# Reading a Helix-and-Strand Interface on an Acyl-CoA Thioesterase

## How the starting design sits

The target is an acyl-CoA thioesterase from Rhodobacterales, a member of a group of enzymes that split acyl-CoA into a free acid and coenzyme A. The binder is a 93-residue minibinder.

Target sequence: MPVPLPRFDTLSPGALAIAKVPGDWPFGIADAVRFNELDVLNHANNAAYVSWLENVRIAYFMDYGITDYVSEDRPTIVMRNLEIDFREPLHLAERYVVTARSVEYGRSSWRMENAIFRDGAVAATATCILVTTTPDGRAAAPLRPGIIEAITTRDGARPRG

Starting binder sequence: SARLREKALRQLVKMLRDLRVLLTPEQREKLEEFLETFERKAREEMKSPEEMARVASKFLATLGIWVEITFVEKGDRVVMKVKPLPEGTPPSQ

Predicted starting complex, target first:
């Protein structure tokens, strides 16, 4: 049996505008803080933010056609770093939007920016470096032309330099 | 052209479907009813992406959602722009 792919409430730019998310983001997902994500102060713990950022990357890769997670010839993508600026706490059942935008790329890597919004106000921002590798993960591999096309066409990503 | 009209329609439908998560149950029911016929009417009765945008924005106004929808051509592609408007602002003609 194939592994079921995750489903996300994805938001295109028009839907993001209607949700009053500022900043002209090309992509996002909507969700709400869950009970098991709370710390002892009833705030979403910092690890929850990392999980939400992973969720938007998964949704992004599927929506942009970067990977379907099942094809034999799918790219291997690893995250080399993640930087998060935590600005506001979120509480139980609060709804949020997590956004994603690829901003620049090199031979085998690209930079993605993210933000997390509650009611249009920034709760966190993040940036990460994503790298395509050989299937065994031991060496960087050139970005596939399909990845470059998707992030340039939809997000306006520019070559590093 | 017919290809640009189809590309515009697909962007509109995707946006409308995305809105489901943002709507109340009552608004969602109205959206589903609208979507049942919108694609067919757009293909058969609407001559341009601008006409499709006007019909969609008028519908969204019935949900209390005030936006202007425009399309910009870039080569063989069309890009949809959605701009929030003050409450009660009629969509452009």

No affinity was measured for any design here: the structures and the verdicts on binding are all computed predictions.

In the modelled complex, the binder's helix 1 runs along a short stretch of the target, from the loop at D9 to S12 into the helix that follows. The binder's M15 rests on the target's G14, L19 on A15 and I18, and L22 on A19. Nearer the loop, the binder's V21 touches D9 and A30, while D18 leans on L11 and hydrogen-bonds to both the side chain and the backbone of S12.

The binder's sheet covers the other side of the same target helix. I65, in a loop, and V67, on strand 1, both meet the target's I18. On strand 2, V82 sits against G14 and A17, P84 touches A17, and R77 reaches T153. Most of this contact is nonpolar, with D18 as the main polar anchor.

Each round alters the current lead, and a variant replaces it only if its predicted binding is better.

## The sheet side: positions 65 and 82

The first round's substitution is I65M, in the loop just before strand 1. Binding with I65M is predicted to worsen, so the starting design remains the current lead. The old isoleucine and the new methionine both rest on the target's I18, and the binder's M15 even picks up a contact with I18. The contacts therefore don't account for the loss. One possible reason is that methionine's more flexible chain is costlier to hold in place.

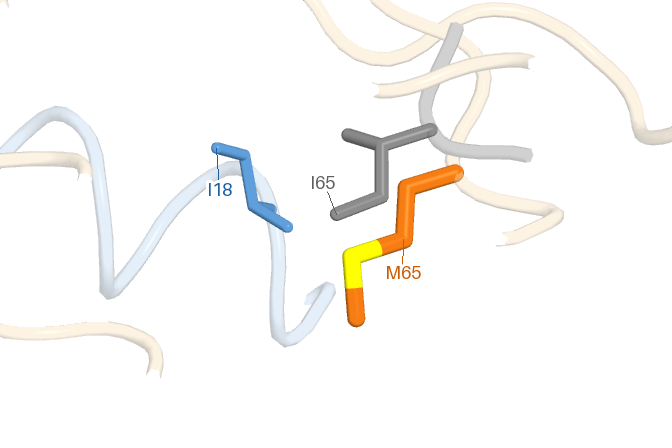
Close-up of I65M, with the old side chain in gray, the new one in orange and the target's I18 in blue. The close-ups each come from a single predicted structure, whose polar contacts are dashed; some don't hold up in repeat predictions, and the text doesn't count them.

The next round turns to strand 2 with V82N. In the V82N variant, the predicted bond with the target is far weaker than in the current lead, which stays unchanged. V82 had been lying against the target's G14 and A17; for N82 the model finds no placement it can trust. The likely problem is polarity: asparagine brings an amide to a place where valine offered only a greasy surface.

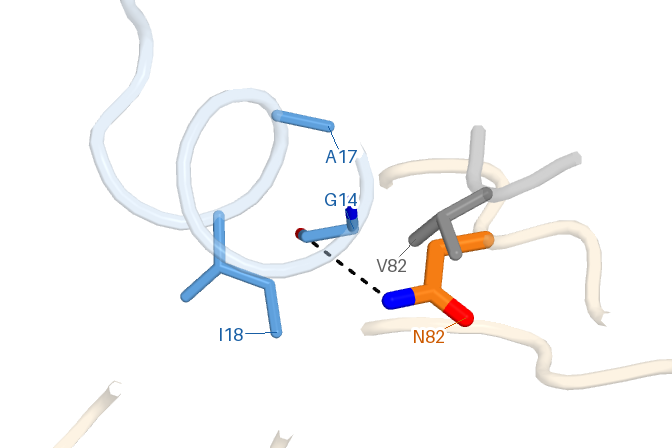
Close-up of V82N, with the target's G14, A17 and I18.

## The middle of helix 1

M15K puts a lysine at a helix 1 position facing the target's G14. With M15K, binding is predicted to come out far weaker than for the current lead, and the substitution is dropped. Methionine's contact with G14 has no dependable counterpart in the variant, where the lysine's position is uncertain. A charged, strongly water-loving end probably suits this nonpolar contact poorly.

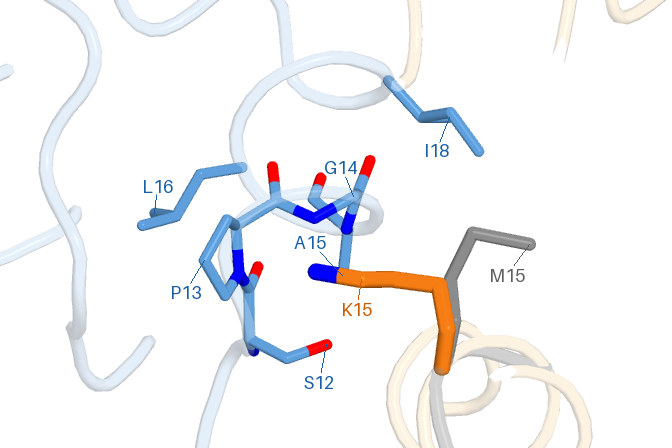
Close-up of M15K, the variant laid onto the earlier design's pose, with the target's S12, P13, G14, A15, L16 and I18.

The following round pairs L19Q on helix 1 with V82I on strand 2. Once L19Q/V82I is introduced, the modelled interaction between this binder and the target weakens greatly, and neither substitution is kept. Before the change, L19 covers the target's A15 and I18 while V82 covers G14 and A17; afterward, neither new side chain has a reliable position. Glutamine's polar amide is the more obvious misfit, since isoleucine stays nonpolar, but the pair was tested only together and the blame can't be divided.

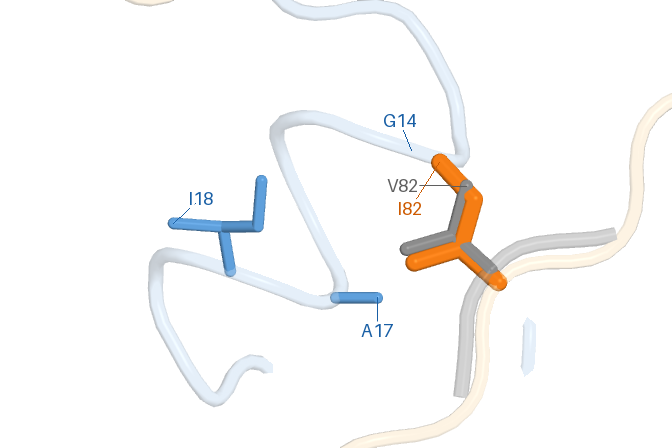
Close-up of V82I, the variant laid onto the earlier design's pose, with the target's G14, A17 and I18.

Position 15 is then tried with an uncharged polar residue, M15Q. Binding with M15Q is predicted to worsen sharply, leaving the starting design in the lead. As with lysine, the model gives no trustworthy placement to replace methionine's contact with G14. Glutamine has no charge, so charge alone can't explain both failures; polarity, which the two residues share, is the simpler inference.

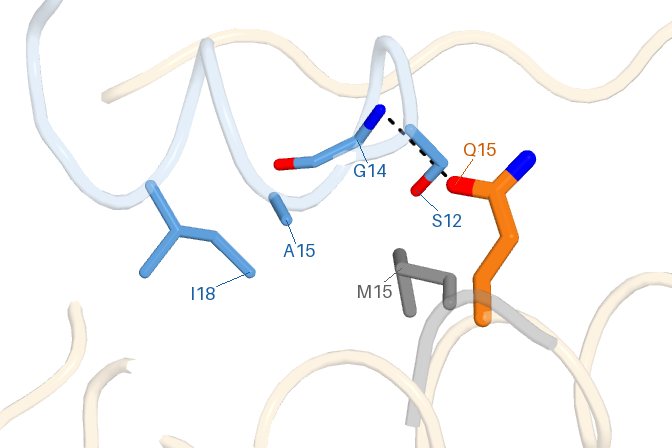
Close-up of M15Q, with the target's S12, G14, A15 and I18.

## Helix 1 beside D9

V21A trims a side chain on helix 1 that touches the target's D9 and A30. In the V21A variant, the predicted bond with the target is stronger than in the current lead, so A21 is carried forward. The smaller residue keeps its contact with D9 and gives up the one with A30, while the neighboring L22 now also reaches the target's L11. A plausible reading is that less bulk at 21 lets the helix settle better here.

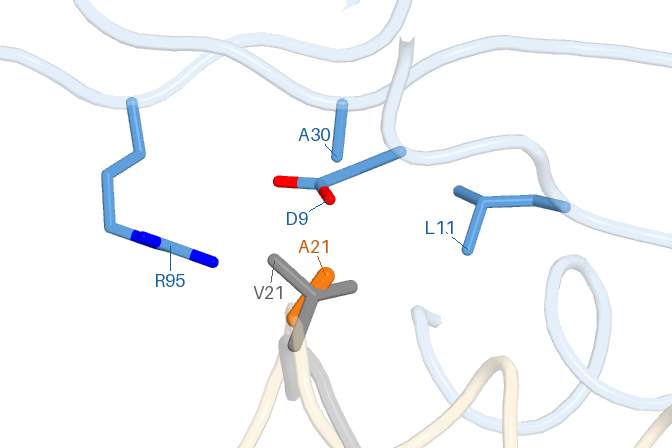
Close-up of V21A, with the target's D9, L11, A30 and R95.

## The greasy core, from strand 2 to helix 1

With A21 in place, V82N is tried again. With V82N, binding is again predicted to come out far weaker than for the current lead, and valine stays. This time the pose is clearer: N82 still touches the target's G14 and hydrogen-bonds to its backbone, but the contact with A17 is gone. The new hydrogen bond evidently doesn't make up for the change, perhaps because the polar amide must give up water to sit there.

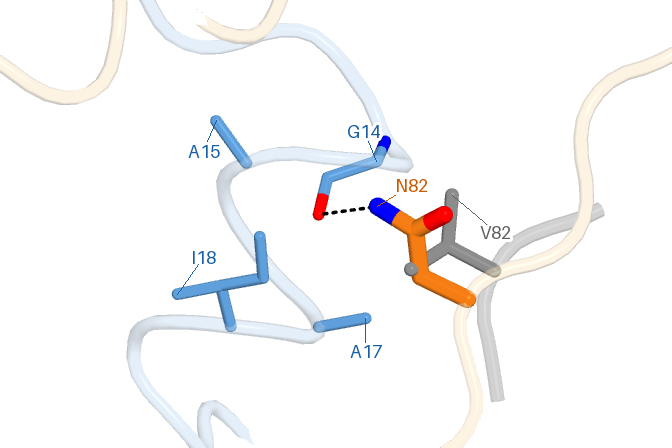
Close-up of V82N on the newer lead, with the target's G14, A15, A17 and I18.

L22S changes the helix 1 leucine that now bridges the target's L11 and A19. Once L22S is introduced, the modelled interaction between this binder and the target weakens greatly, so the leucine is retained. S22 has no dependable position against either residue. Serine is both smaller and more polar than leucine, and it likely leaves this nonpolar contact poorly filled.

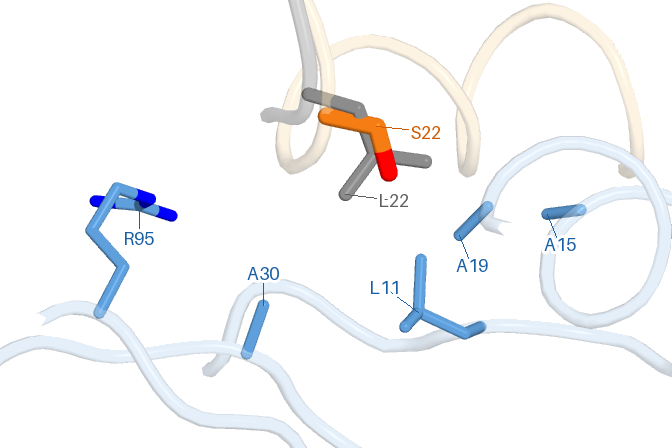
Close-up of L22S, with the target's L11, A15, A19, A30 and R95.

Next comes a pair that stays entirely nonpolar: L19I on helix 1 and V82L on strand 2. Binding with L19I/V82L is predicted to worsen severely, and both positions keep their earlier residues. I19 still covers the target's A15 and I18, just as L19 did. L82 holds on to G14 but exchanges A17 for I18. These modest shifts don't explain so large a drop. Altered side-chain shape may matter, though the pair doesn't show at which position.

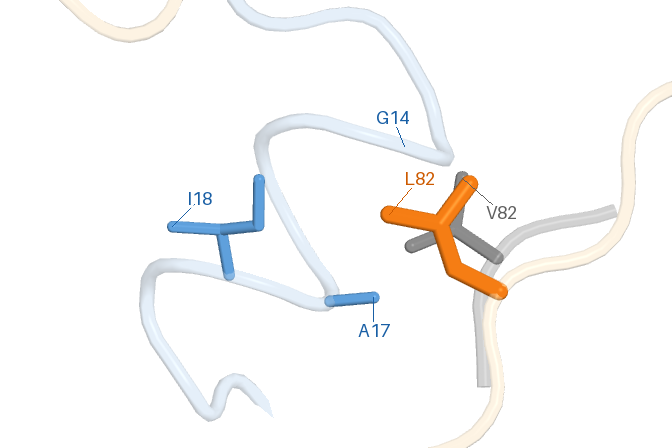
Close-up of V82L, with the target's G14, A17 and I18.

## Around the target's loop, residues 9 to 12

A21L swaps the small residue beside the target's D9 for a large one. In the A21L variant, the predicted bond with the target is far weaker than in the current lead, and A21 stays. Alanine's contact with D9 is not reliably replaced, because the leucine has no settled pose. Leucine is bulkier than either alanine or the original valine, so crowding is the natural inference.

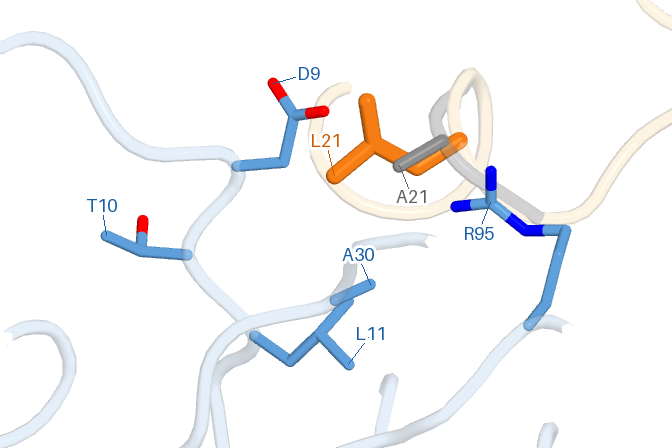
Close-up of A21L, with the target's D9, T10, L11, A30 and R95.

The next round combines K14Y on helix 1 with V82Y on strand 2. With K14Y/V82Y, binding is predicted to come out far weaker than for the current lead, so neither tyrosine is kept. In the lead, K14 hydrogen-bonds to the target's T10 and V82 rests on G14 and A17; neither tyrosine can be placed with confidence. A large aromatic ring may be too bulky in valine's place, but the loss of the lysine could matter as well, and the pair can't separate them.

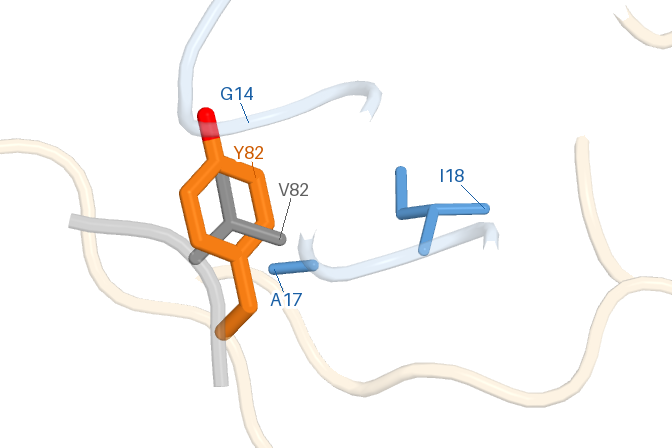
Close-up of V82Y, with the target's G14, A17 and I18.

D18E/E32Q lengthens the acid on helix 1 and neutralizes another on helix 2. Once D18E/E32Q is introduced, the modelled interaction between this binder and the target strengthens, and both substitutions are carried forward. E18 preserves the hydrogen bonds to the side chain and backbone of the target's S12. It also touches T10, L11 and S12, where D18 had touched L11 and A15. Position 32 has no steady contact before or after. The extra reach of glutamate may help, but the credit formally belongs to the pair.

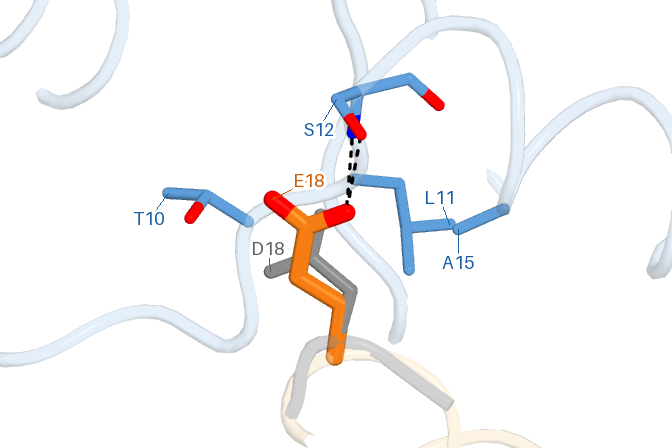
Close-up of D18E, with the target's T10, L11, S12 and A15.

The loop position is revisited with a large aromatic residue, I65W. Binding with I65W is predicted to worsen, so isoleucine remains. Tryptophan still rests on the target's I18, but the binder's L22 no longer touches L11. The bulky ring may disturb the fit of the helix, although the contacts show only the change, not its cause.

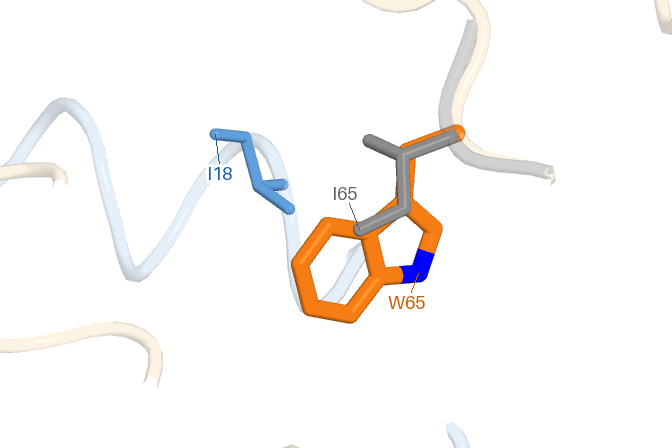
Close-up of I65W, with the target's I18.

E18N replaces the acid facing the target's S12 with a shorter, neutral residue. In the E18N variant, the predicted bond with the target is far weaker than in the current lead, and E18 is retained. Glutamate's hydrogen bonds to S12 and its contacts with T10 and L11 have no trustworthy equivalent for N18. Losing the negative charge is a likely part of the reason.

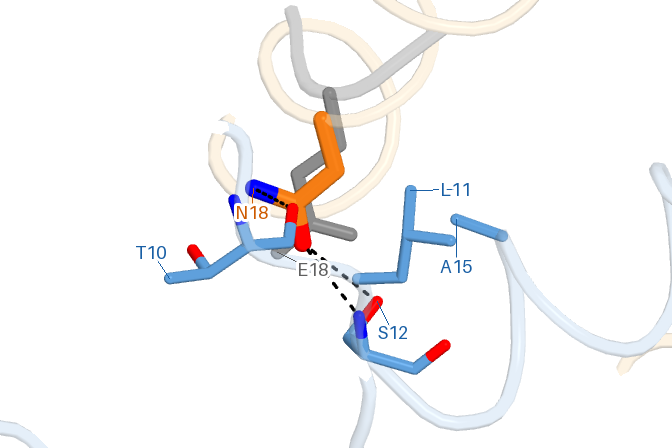
Close-up of E18N, with the target's T10, L11, S12 and A15.

E18D/A21S then restores the shorter acid at 18 and puts a small polar residue at 21. With E18D/A21S, binding is predicted to come out far weaker than for the current lead, so both changes are discarded. D18 keeps both hydrogen bonds to the target's S12, though it no longer rests against that residue. S21 keeps its contact with D9 and the hydrogen bond from its own backbone to R95. Elsewhere, the binder's V67 gains the target's I18 while M15 loses it. So much survives that the contacts leave the size of the drop unexplained, and the two substitutions can't be judged separately.

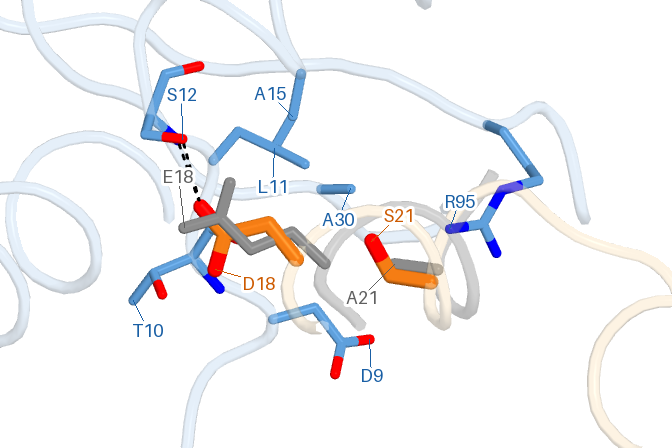
Close-up of E18D/A21S, with the target's D9, T10, L11, S12, A15, A30 and R95.

## Strand 2 near S12 and G14

M80E places an acid on strand 2, where M80 has no steady contact with the target. Once M80E is introduced, the modelled interaction between this binder and the target strengthens, and E80 joins the lead. The new side chain hydrogen-bonds to the target's S12 and to the backbone of G14, and also rests against G14. Gaining a polar partner for those groups plausibly explains the improvement. There are trade-offs: P84 loses its contact with A17, and the binder's R77 now lies against the target's R154, bringing two positive charges close together.

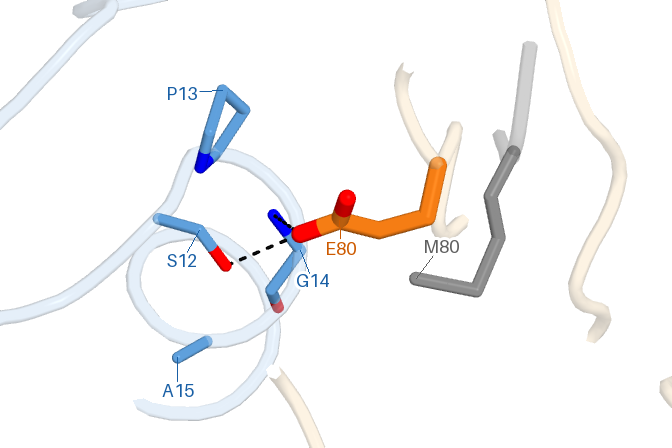
Close-up of M80E, with the target's S12, P13, G14 and A15.

That last lead is the best design of the run. It carries V21A, D18E/E32Q and M80E, and its predicted binding is far better than the starting design's.

Final binder sequence: SARLREKALRQLVKMLRELRALLTPEQREKLQEFLETFERKAREEMKSPEEMARVASKFLATLGIWVEITFVEKGDRVVEKVKPLPEGTPPSQ

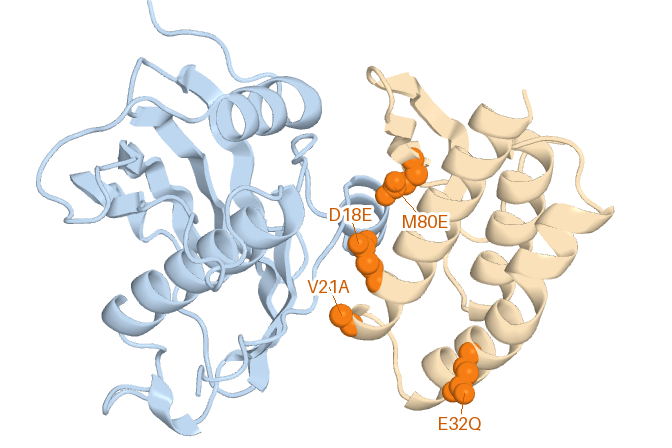
The whole final complex, with the target in pale blue, the binder in pale orange and the side chains that differ from the start as orange spheres.

## What this target wants from a binder

The predictions favor a nonpolar surface against the target helix from G14 to A19, with acids at its edge near S12. On the binder's helix 1, M15 and L22 should stay greasy: lysine and glutamine fail at 15, and serine fails at 22. L19 fills a similar role, but it was changed only alongside V82, so its own tolerance is unknown.

On strand 2, valine is the safest choice at 82. Asparagine fails there twice on its own, even with a hydrogen bond to G14; isoleucine, leucine and tyrosine appear only in losing pairs. At 65, isoleucine is preferred over methionine and tryptophan, even though all three touch I18.

Beside D9, position 21 favors a small residue: alanine is predicted to beat valine, and leucine does far worse. Serine remains unresolved because it arrived with E18D. At 18, an acid that can hydrogen-bond to S12 looks valuable, and asparagine is a poor substitute. Glutamate seems preferable to aspartate, but both comparisons involve a second substitution. At 80, glutamate has the clearest support among the acids, since it improves the prediction alone.

What to avoid, then, is polarity within the greasy contact, bulk beside D9, and the assumption that a preserved contact or an added hydrogen bond guarantees a better interface.